# Nanobody design against a Sphaerisporangium anti-anti-sigma regulatory factor

Target sequence: MTSMVVSSRFVVIGLRGHLGPSTYSALKERLAWALALMLPPRIIVDVSELASARTEGVTVLRNGTDHARAAGGLLLVCGNAAVLGSAEEGGPLDVRSTMGEAIREIALHGGDQGSGQPSG

Starting nanobody, numbered sequentially along the chain: QVQLVESGGGLVQAGGSLRLSCGASGTISPANVMGWYRQASGKQRELVASINRYGERYYADSVKGRFTISRDNAKNTVYLQMNSLKPEDTAVYYCKAIEPSGGDFLPYWGQGTQVTVSS

Computed backbone of the complex, before any changes:
């Protein structure tokens, strides 16, 4: 259901199958871990193999996105965002089409500026 | 709410050892992720080590083999054993906890404790 890969520059969490009541607790624990592994946080959640998601799971992703942003980092969701419901521009999730796009965005965000400039 | 209090910092000669402790006041779940971060003067704060509820541990490359993180869930305390200290380890060390609660992630930071390693 969930997988996790840690590199020196970002953390990738993979979601597969169905995100629902039996699995969202594992997602919360993985996100809490990812938020603690680097400062600022740099997290990619790959949903390319996710078949469905319940509202509670999407809320966990939204809250993880907000916490990463508040800590001066970011959490990007990549893959088939349609499975998460409406992907609103400027909405609570930061969506990219592919893992490669997400990695490039992380690299740009984590450059010399990092997250130190006023963003909130 | 929860307050984190660090102790054990101080001045030590290079090659020496220190043990940092971080205790939580108030109620904190054993499910929390806890860790140590440091900030040297003029540098960005960086992760040193972290530990989750399952005992999985992560260390920055610069401290692997010299530092050991551990936790005592009964006391809501996390420890950092720092051996073979180098002047480059000089920094303010901060304890952090992340508590997953409902659909949220609650961060808690300590005030920091100074570690100074003289050559």

All structures and binding effects described here were computed, and however reasonable they appear, none was measured.

## 1. R53N

In the starting nanobody, R53 of CDR2 formed a salt bridge with target E29. Changing it to asparagine brought a large predicted loss, and the variant could not be placed reliably on the target. Asparagine is shorter and uncharged, so it probably lacked both the reach and the attraction needed to hold the glutamate.

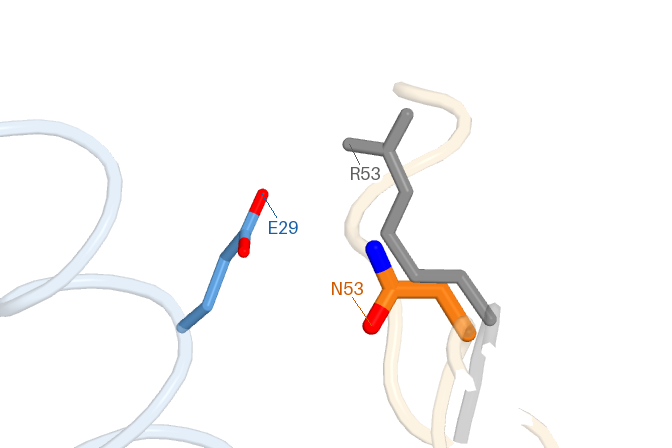
R53N beside target E29, with the old side chain in gray, the new one in orange and target residues in blue. Each close-up shows one of several predicted models, with close polar atoms joined by dashes; the text follows the consensus of the predictions, so the two can differ.

## 2. K96N

K96, in the binder's CDR3, had no consistent contact with the target. The K96N design ranked far lower than the start and had no well-defined binding mode. The contacts did not explain this, although the lysine may have supported the conformation of the loop.

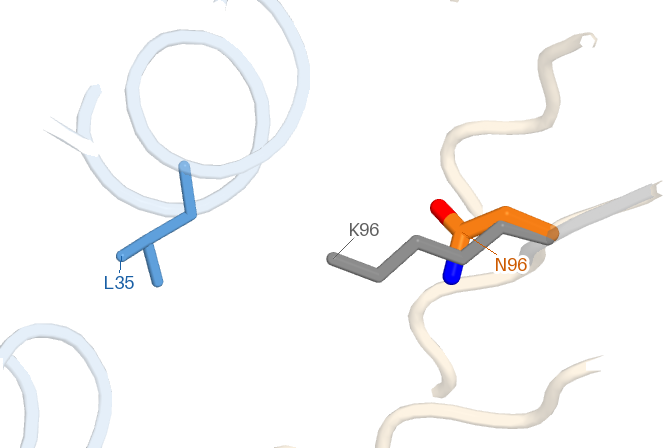
K96N near target L35, overlaid on the earlier design's pose.

## 3. I51Q/N52A

These changes affected neighbors in CDR2: I51 only grazed target W33, whereas N52 packed against it. The design was inferior to the start by the score, and its position on the target was uncertain. Alanine may have covered too little of the tryptophan ring, or the polar glutamine may have unsettled the loop's base. The two effects could not be separated.

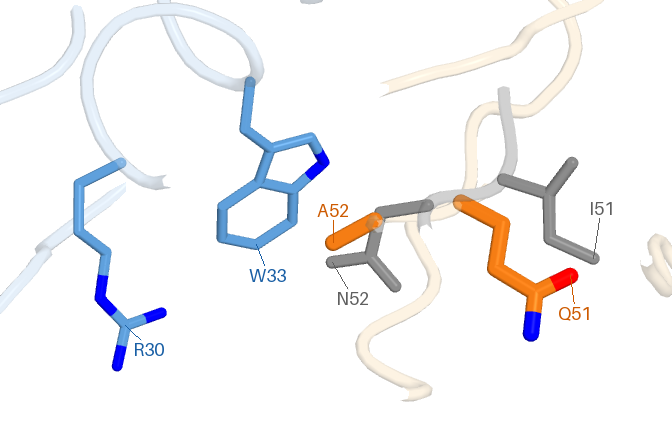
I51Q/N52A with target R30 and W33.

## 4. N52K

Here the binder's N52, which lay against target W33, was changed alone to a long, positively charged lysine. The result ranked far lower, with no dependable model of the complex. A compact side chain may be all that fits beside the indole ring, and the nearby target E29 evidently did not make the added charge worthwhile.

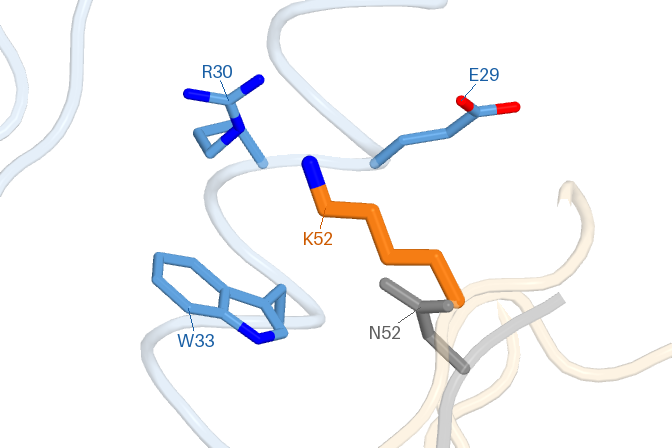
N52K with target E29, R30 and W33.

## 5. N52Y

The same neighbor of target W33 next became tyrosine, an aromatic residue that could in principle stack on tryptophan. A large predicted loss followed, and the docking was again unresolved. Together with the lysine result, this suggested that binder position 52 had little room for a bigger side chain.

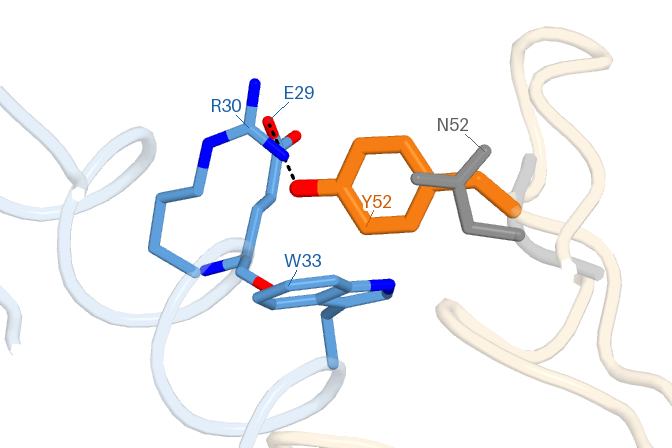
N52Y with target E29, R30 and W33.

## 6. Y54I/L106I

Y54 in CDR2 both packed against target E29 and hydrogen-bonded to it, while L106 in CDR3 made no persistent target contact. With isoleucine at both positions, the design ranked lower than the start and gave no trustworthy pose. Removal of the tyrosine hydroxyl was a plausible cause, but an effect of L106I on loop shape could not be excluded.

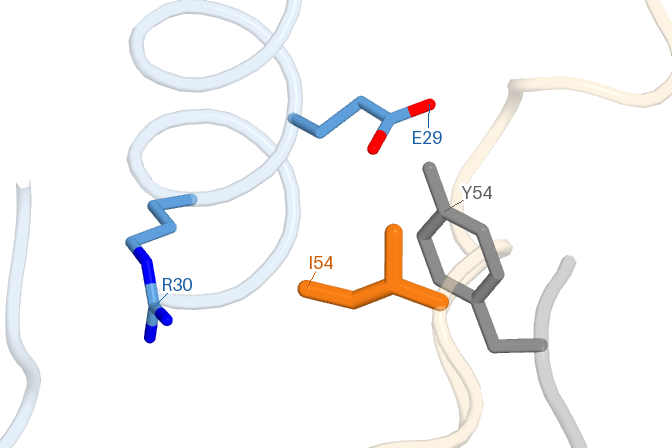
Y54I with target E29 and R30.

## 7. I98F/D104N

Within CDR3, I98 rested on the nonpolar target residues A32, L35 and A36, and D104 hydrogen-bonded to target H67. The double change was far inferior by the score, and no convincing complex emerged. Phenylalanine may have been too bulky against the helix, while asparagine removed a charge beside the histidine. Either could have been responsible.

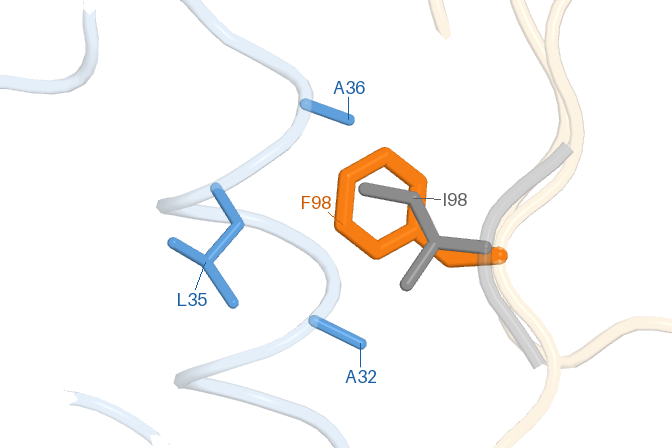
I98F with target A32, L35 and A36.

## 8. F105R/L106I

F105 in CDR3 lay between two helical segments of the target, touching K28, L31, A32 and L35 on one and N63, G64 and H67 on the other. Its backbone also hydrogen-bonded to H67, whereas the adjacent L106 had no stable contact. This design ranked far lower and could not be docked with confidence. Burying arginine's charge in a largely nonpolar groove would be costly, though L106I may also have contributed.

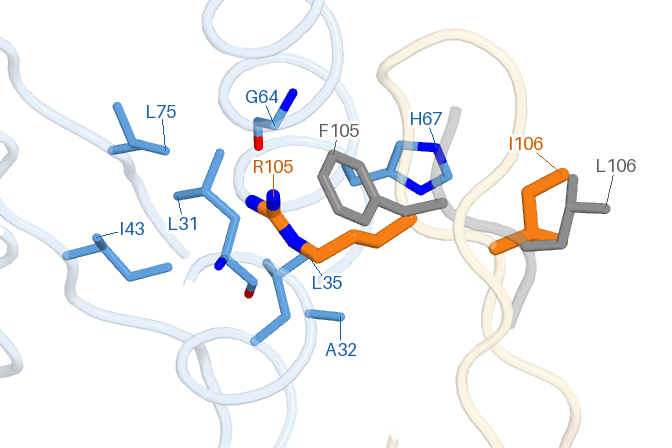
F105R/L106I with target L31, A32, L35, I43, G64, H67 and L75, overlaid on the earlier design's pose.

## 9. I51M/F105G

This design paired methionine at binder I51, which had only brushed target W33, with removal of the groove-filling F105 side chain. The predicted loss was large, and the binding mode was left undetermined. Glycine would have emptied the groove and made CDR3 more flexible, which seemed the likelier explanation, but I51M was not tested alone.

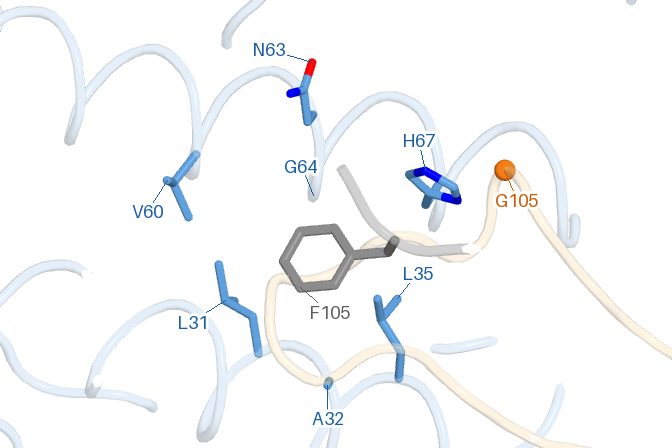
F105G with target L31, A32, L35, V60, N63, G64 and H67, overlaid on the earlier design's pose.

## 10. G103L

G103 in CDR3 engaged the target through a backbone hydrogen bond to N63. Leucine at this position produced a large predicted gain, and the design replaced the start as the running best.

L103 kept the backbone bond and added packing against target E56, T59 and V60, while binder P107 came to rest on target H67. The leucine probably covered helical surface that glycine had left open, including the valine and the nonpolar parts of the threonine and glutamate.

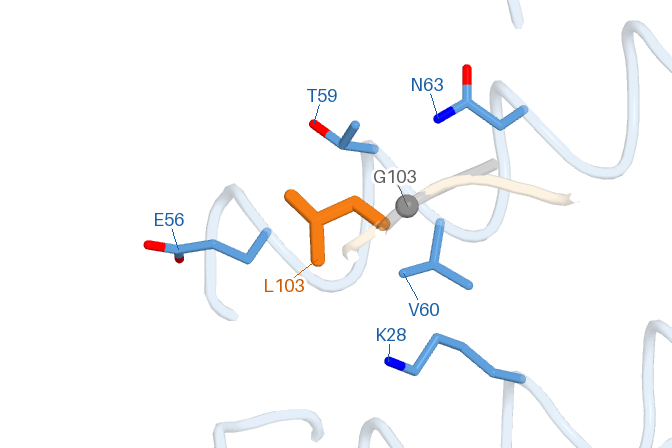
G103L with target K28, E56, T59, V60 and N63.

## 11. R57T/Y58K

On the G103L background, R57 in CDR2 had only marginal contact with target W33, and Y58 packed on target W33 and L37. The double change ranked higher and became the running best.

T57 remained marginal, and K58 still lay against both target residues, presumably using its hydrocarbon stem in place of the ring. Binder S50 gained packing on target A36 and a hydrogen bond to its backbone. CDR2 may therefore have settled more snugly onto the helix, although neither change could be credited alone.

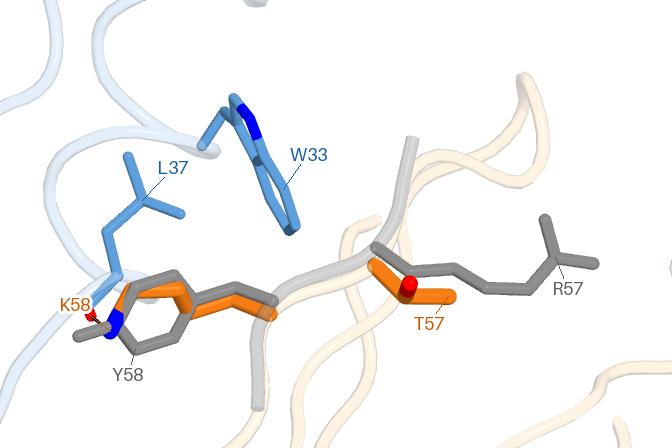
R57T/Y58K with target W33 and L37.

## 12. P100A

In the running best, P100 of CDR3 lightly touched target K28 and A32. The alanine design was about level by the score and was not carried forward.

A100 retained only a faint contact with K28. Binder N32 gained a hydrogen bond to target E29 as Y54 lost its own, and binder E56 began to pack on target W33. Binder I98 exchanged target A32 and A36 for H67. These shifts may have offset one another, and the proline's rigidity appeared dispensable.

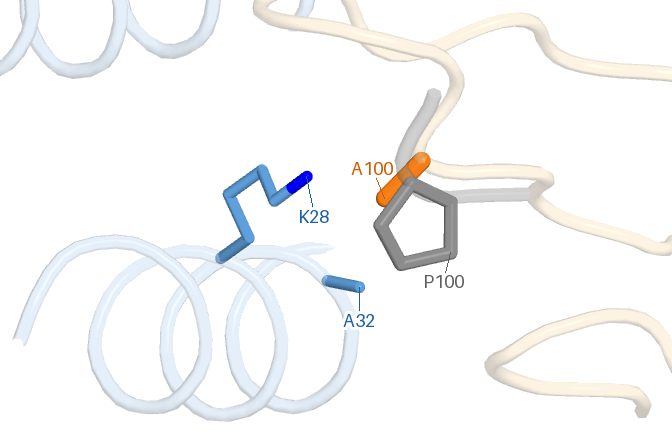
P100A with target K28 and A32.

## 13. P107H

P107, toward the end of CDR3, had packed against target H67 since G103L was introduced. With histidine in its place, the design was superior by the score and became the running best.

H107 preserved the packing and added a hydrogen bond to H67, which proline's side chain cannot make. That bond probably helped outweigh three lost packing contacts: binder R45 with target L39, binder I98 with target A36, and binder F105 with target L35.

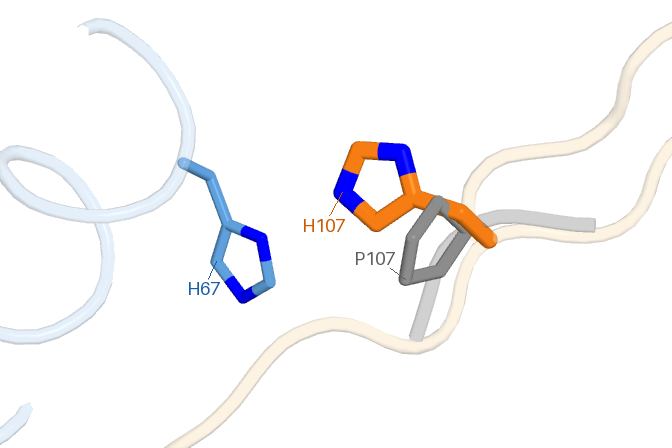
P107H with target H67.

## 14. D104Y

In the running best, now carrying P107H, D104 of CDR3 packed on target N63 and hydrogen-bonded to target H67. Tyrosine here gave a large predicted loss.

Y104 still touched N63 but made no bond to H67. Binder E56 gained a salt bridge to target R30 and binder I98 regained target A36, while framework L47 lost target M38. The new contacts did not compensate, suggesting that the short carboxylate suited the histidine much better than a bulky ring did.

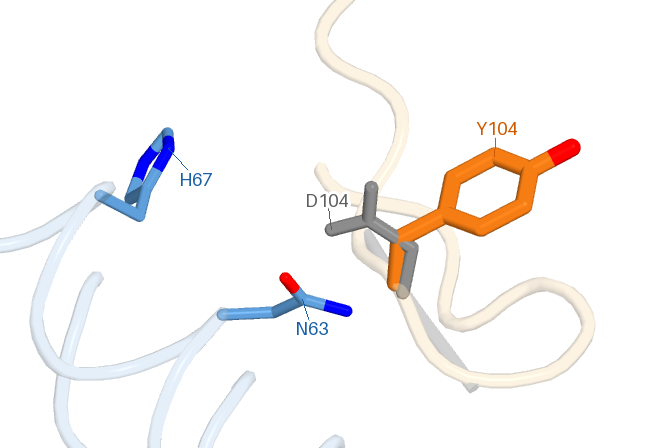
D104Y with target N63 and H67.

## 15. F105S

Binder F105 now contacted target K28, L31, A32, V60, N63, G64 and H67, and kept its backbone bond to H67. Serine at this position ranked far lower than the running best, and no reliable pose was obtained. This single change isolated the phenylalanine's importance. In line with the arginine and glycine designs, it implied that the groove needed a large nonpolar occupant.

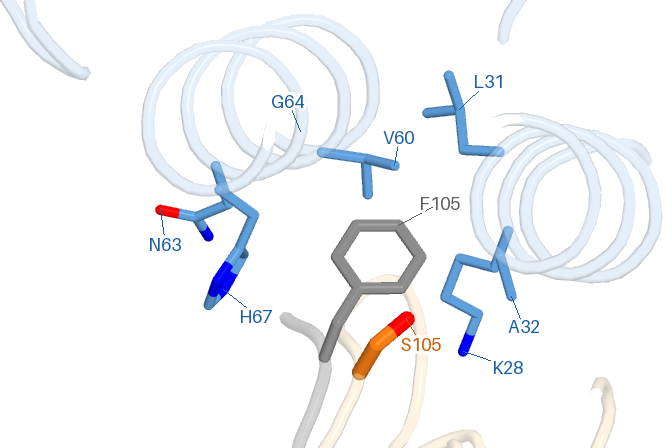
F105S with target K28, L31, A32, V60, N63, G64 and H67, overlaid on the earlier design's pose.

## 16. G102D/D104G

In CDR3, the backbone of G102 hydrogen-bonded to target K28, while D104 lay on target N63 and bonded to H67. The design with these two residues swapped was far inferior to the running best by the score.

D102 kept the backbone bond but formed no salt bridge with K28, and G104 scarcely reached N63 and lost H67. Binder L103 and L47 lost target E56 and M38, respectively. Binder E56 paired with target R30, and binder I98 and F105 recovered target A36 and L35. As with D104Y, the missing bond to H67 was a likely cause, though G102D may have shared the blame.

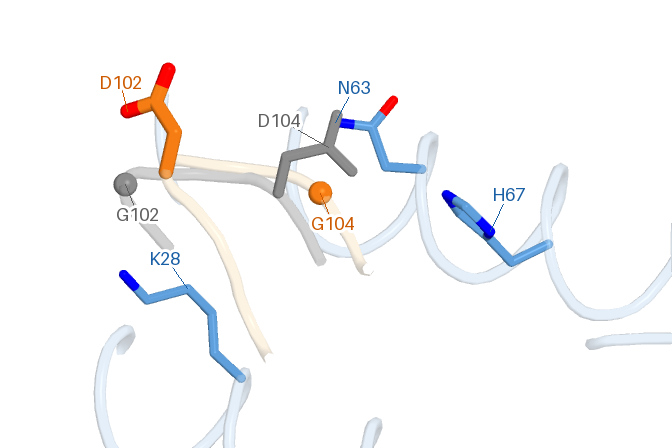
G102D/D104G with target K28, N63 and H67.

## The best design and what the target favored

Design 13 was the best overall. It carried R57T/Y58K/G103L/P107H, ranked far higher than the start and had a confidently predicted interface.

Its sequence: QVQLVESGGGLVQAGGSLRLSCGASGTISPANVMGWYRQASGKQRELVASINRYGETKYADSVKGRFTISRDNAKNTVYLQMNSLKPEDTAVYYCKAIEPSGLDFLHYWGQGTQVTVSS

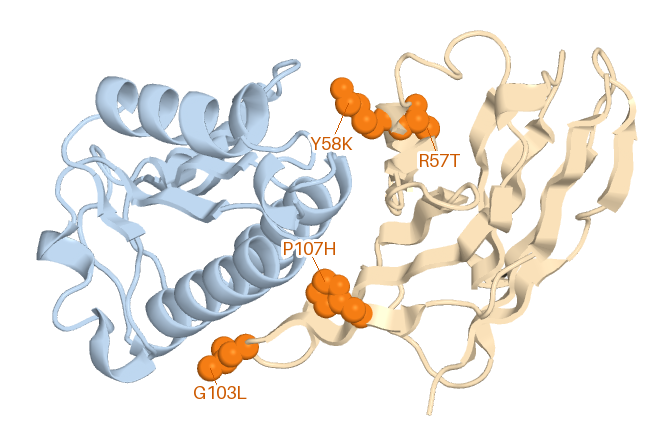
The final complex, with the target in pale blue, the binder in pale orange and side chains that differ from the start as orange spheres.

The predictions favored a CDR3 anchored between the target's helices. Binder position 105 called for a large nonpolar side chain such as phenylalanine, and position 103 for a leucine covering target E56, T59 and V60. Target H67 was best served by polar partners, aspartate at binder 104 and histidine at 107. Binder I98 added packing on target A32 and L35, and the backbone at 102, 103 and 105 bonded to target K28, N63 and H67.

In CDR2, the predictions favored arginine at 53 and, less certainly, tyrosine at 54 to engage target E29. Compact S50 and N52 suited target W33, and position 58 did not need an aromatic ring when lysine came with T57. Framework Y37 and L47 covered the target loop residues L39 and M38.

The changes to avoid, by these predictions, were small or charged residues at binder 105, large ones at 52, and loss of the charged side chains at 53 and 104. K96 was also best retained, despite having no steady contact with the target.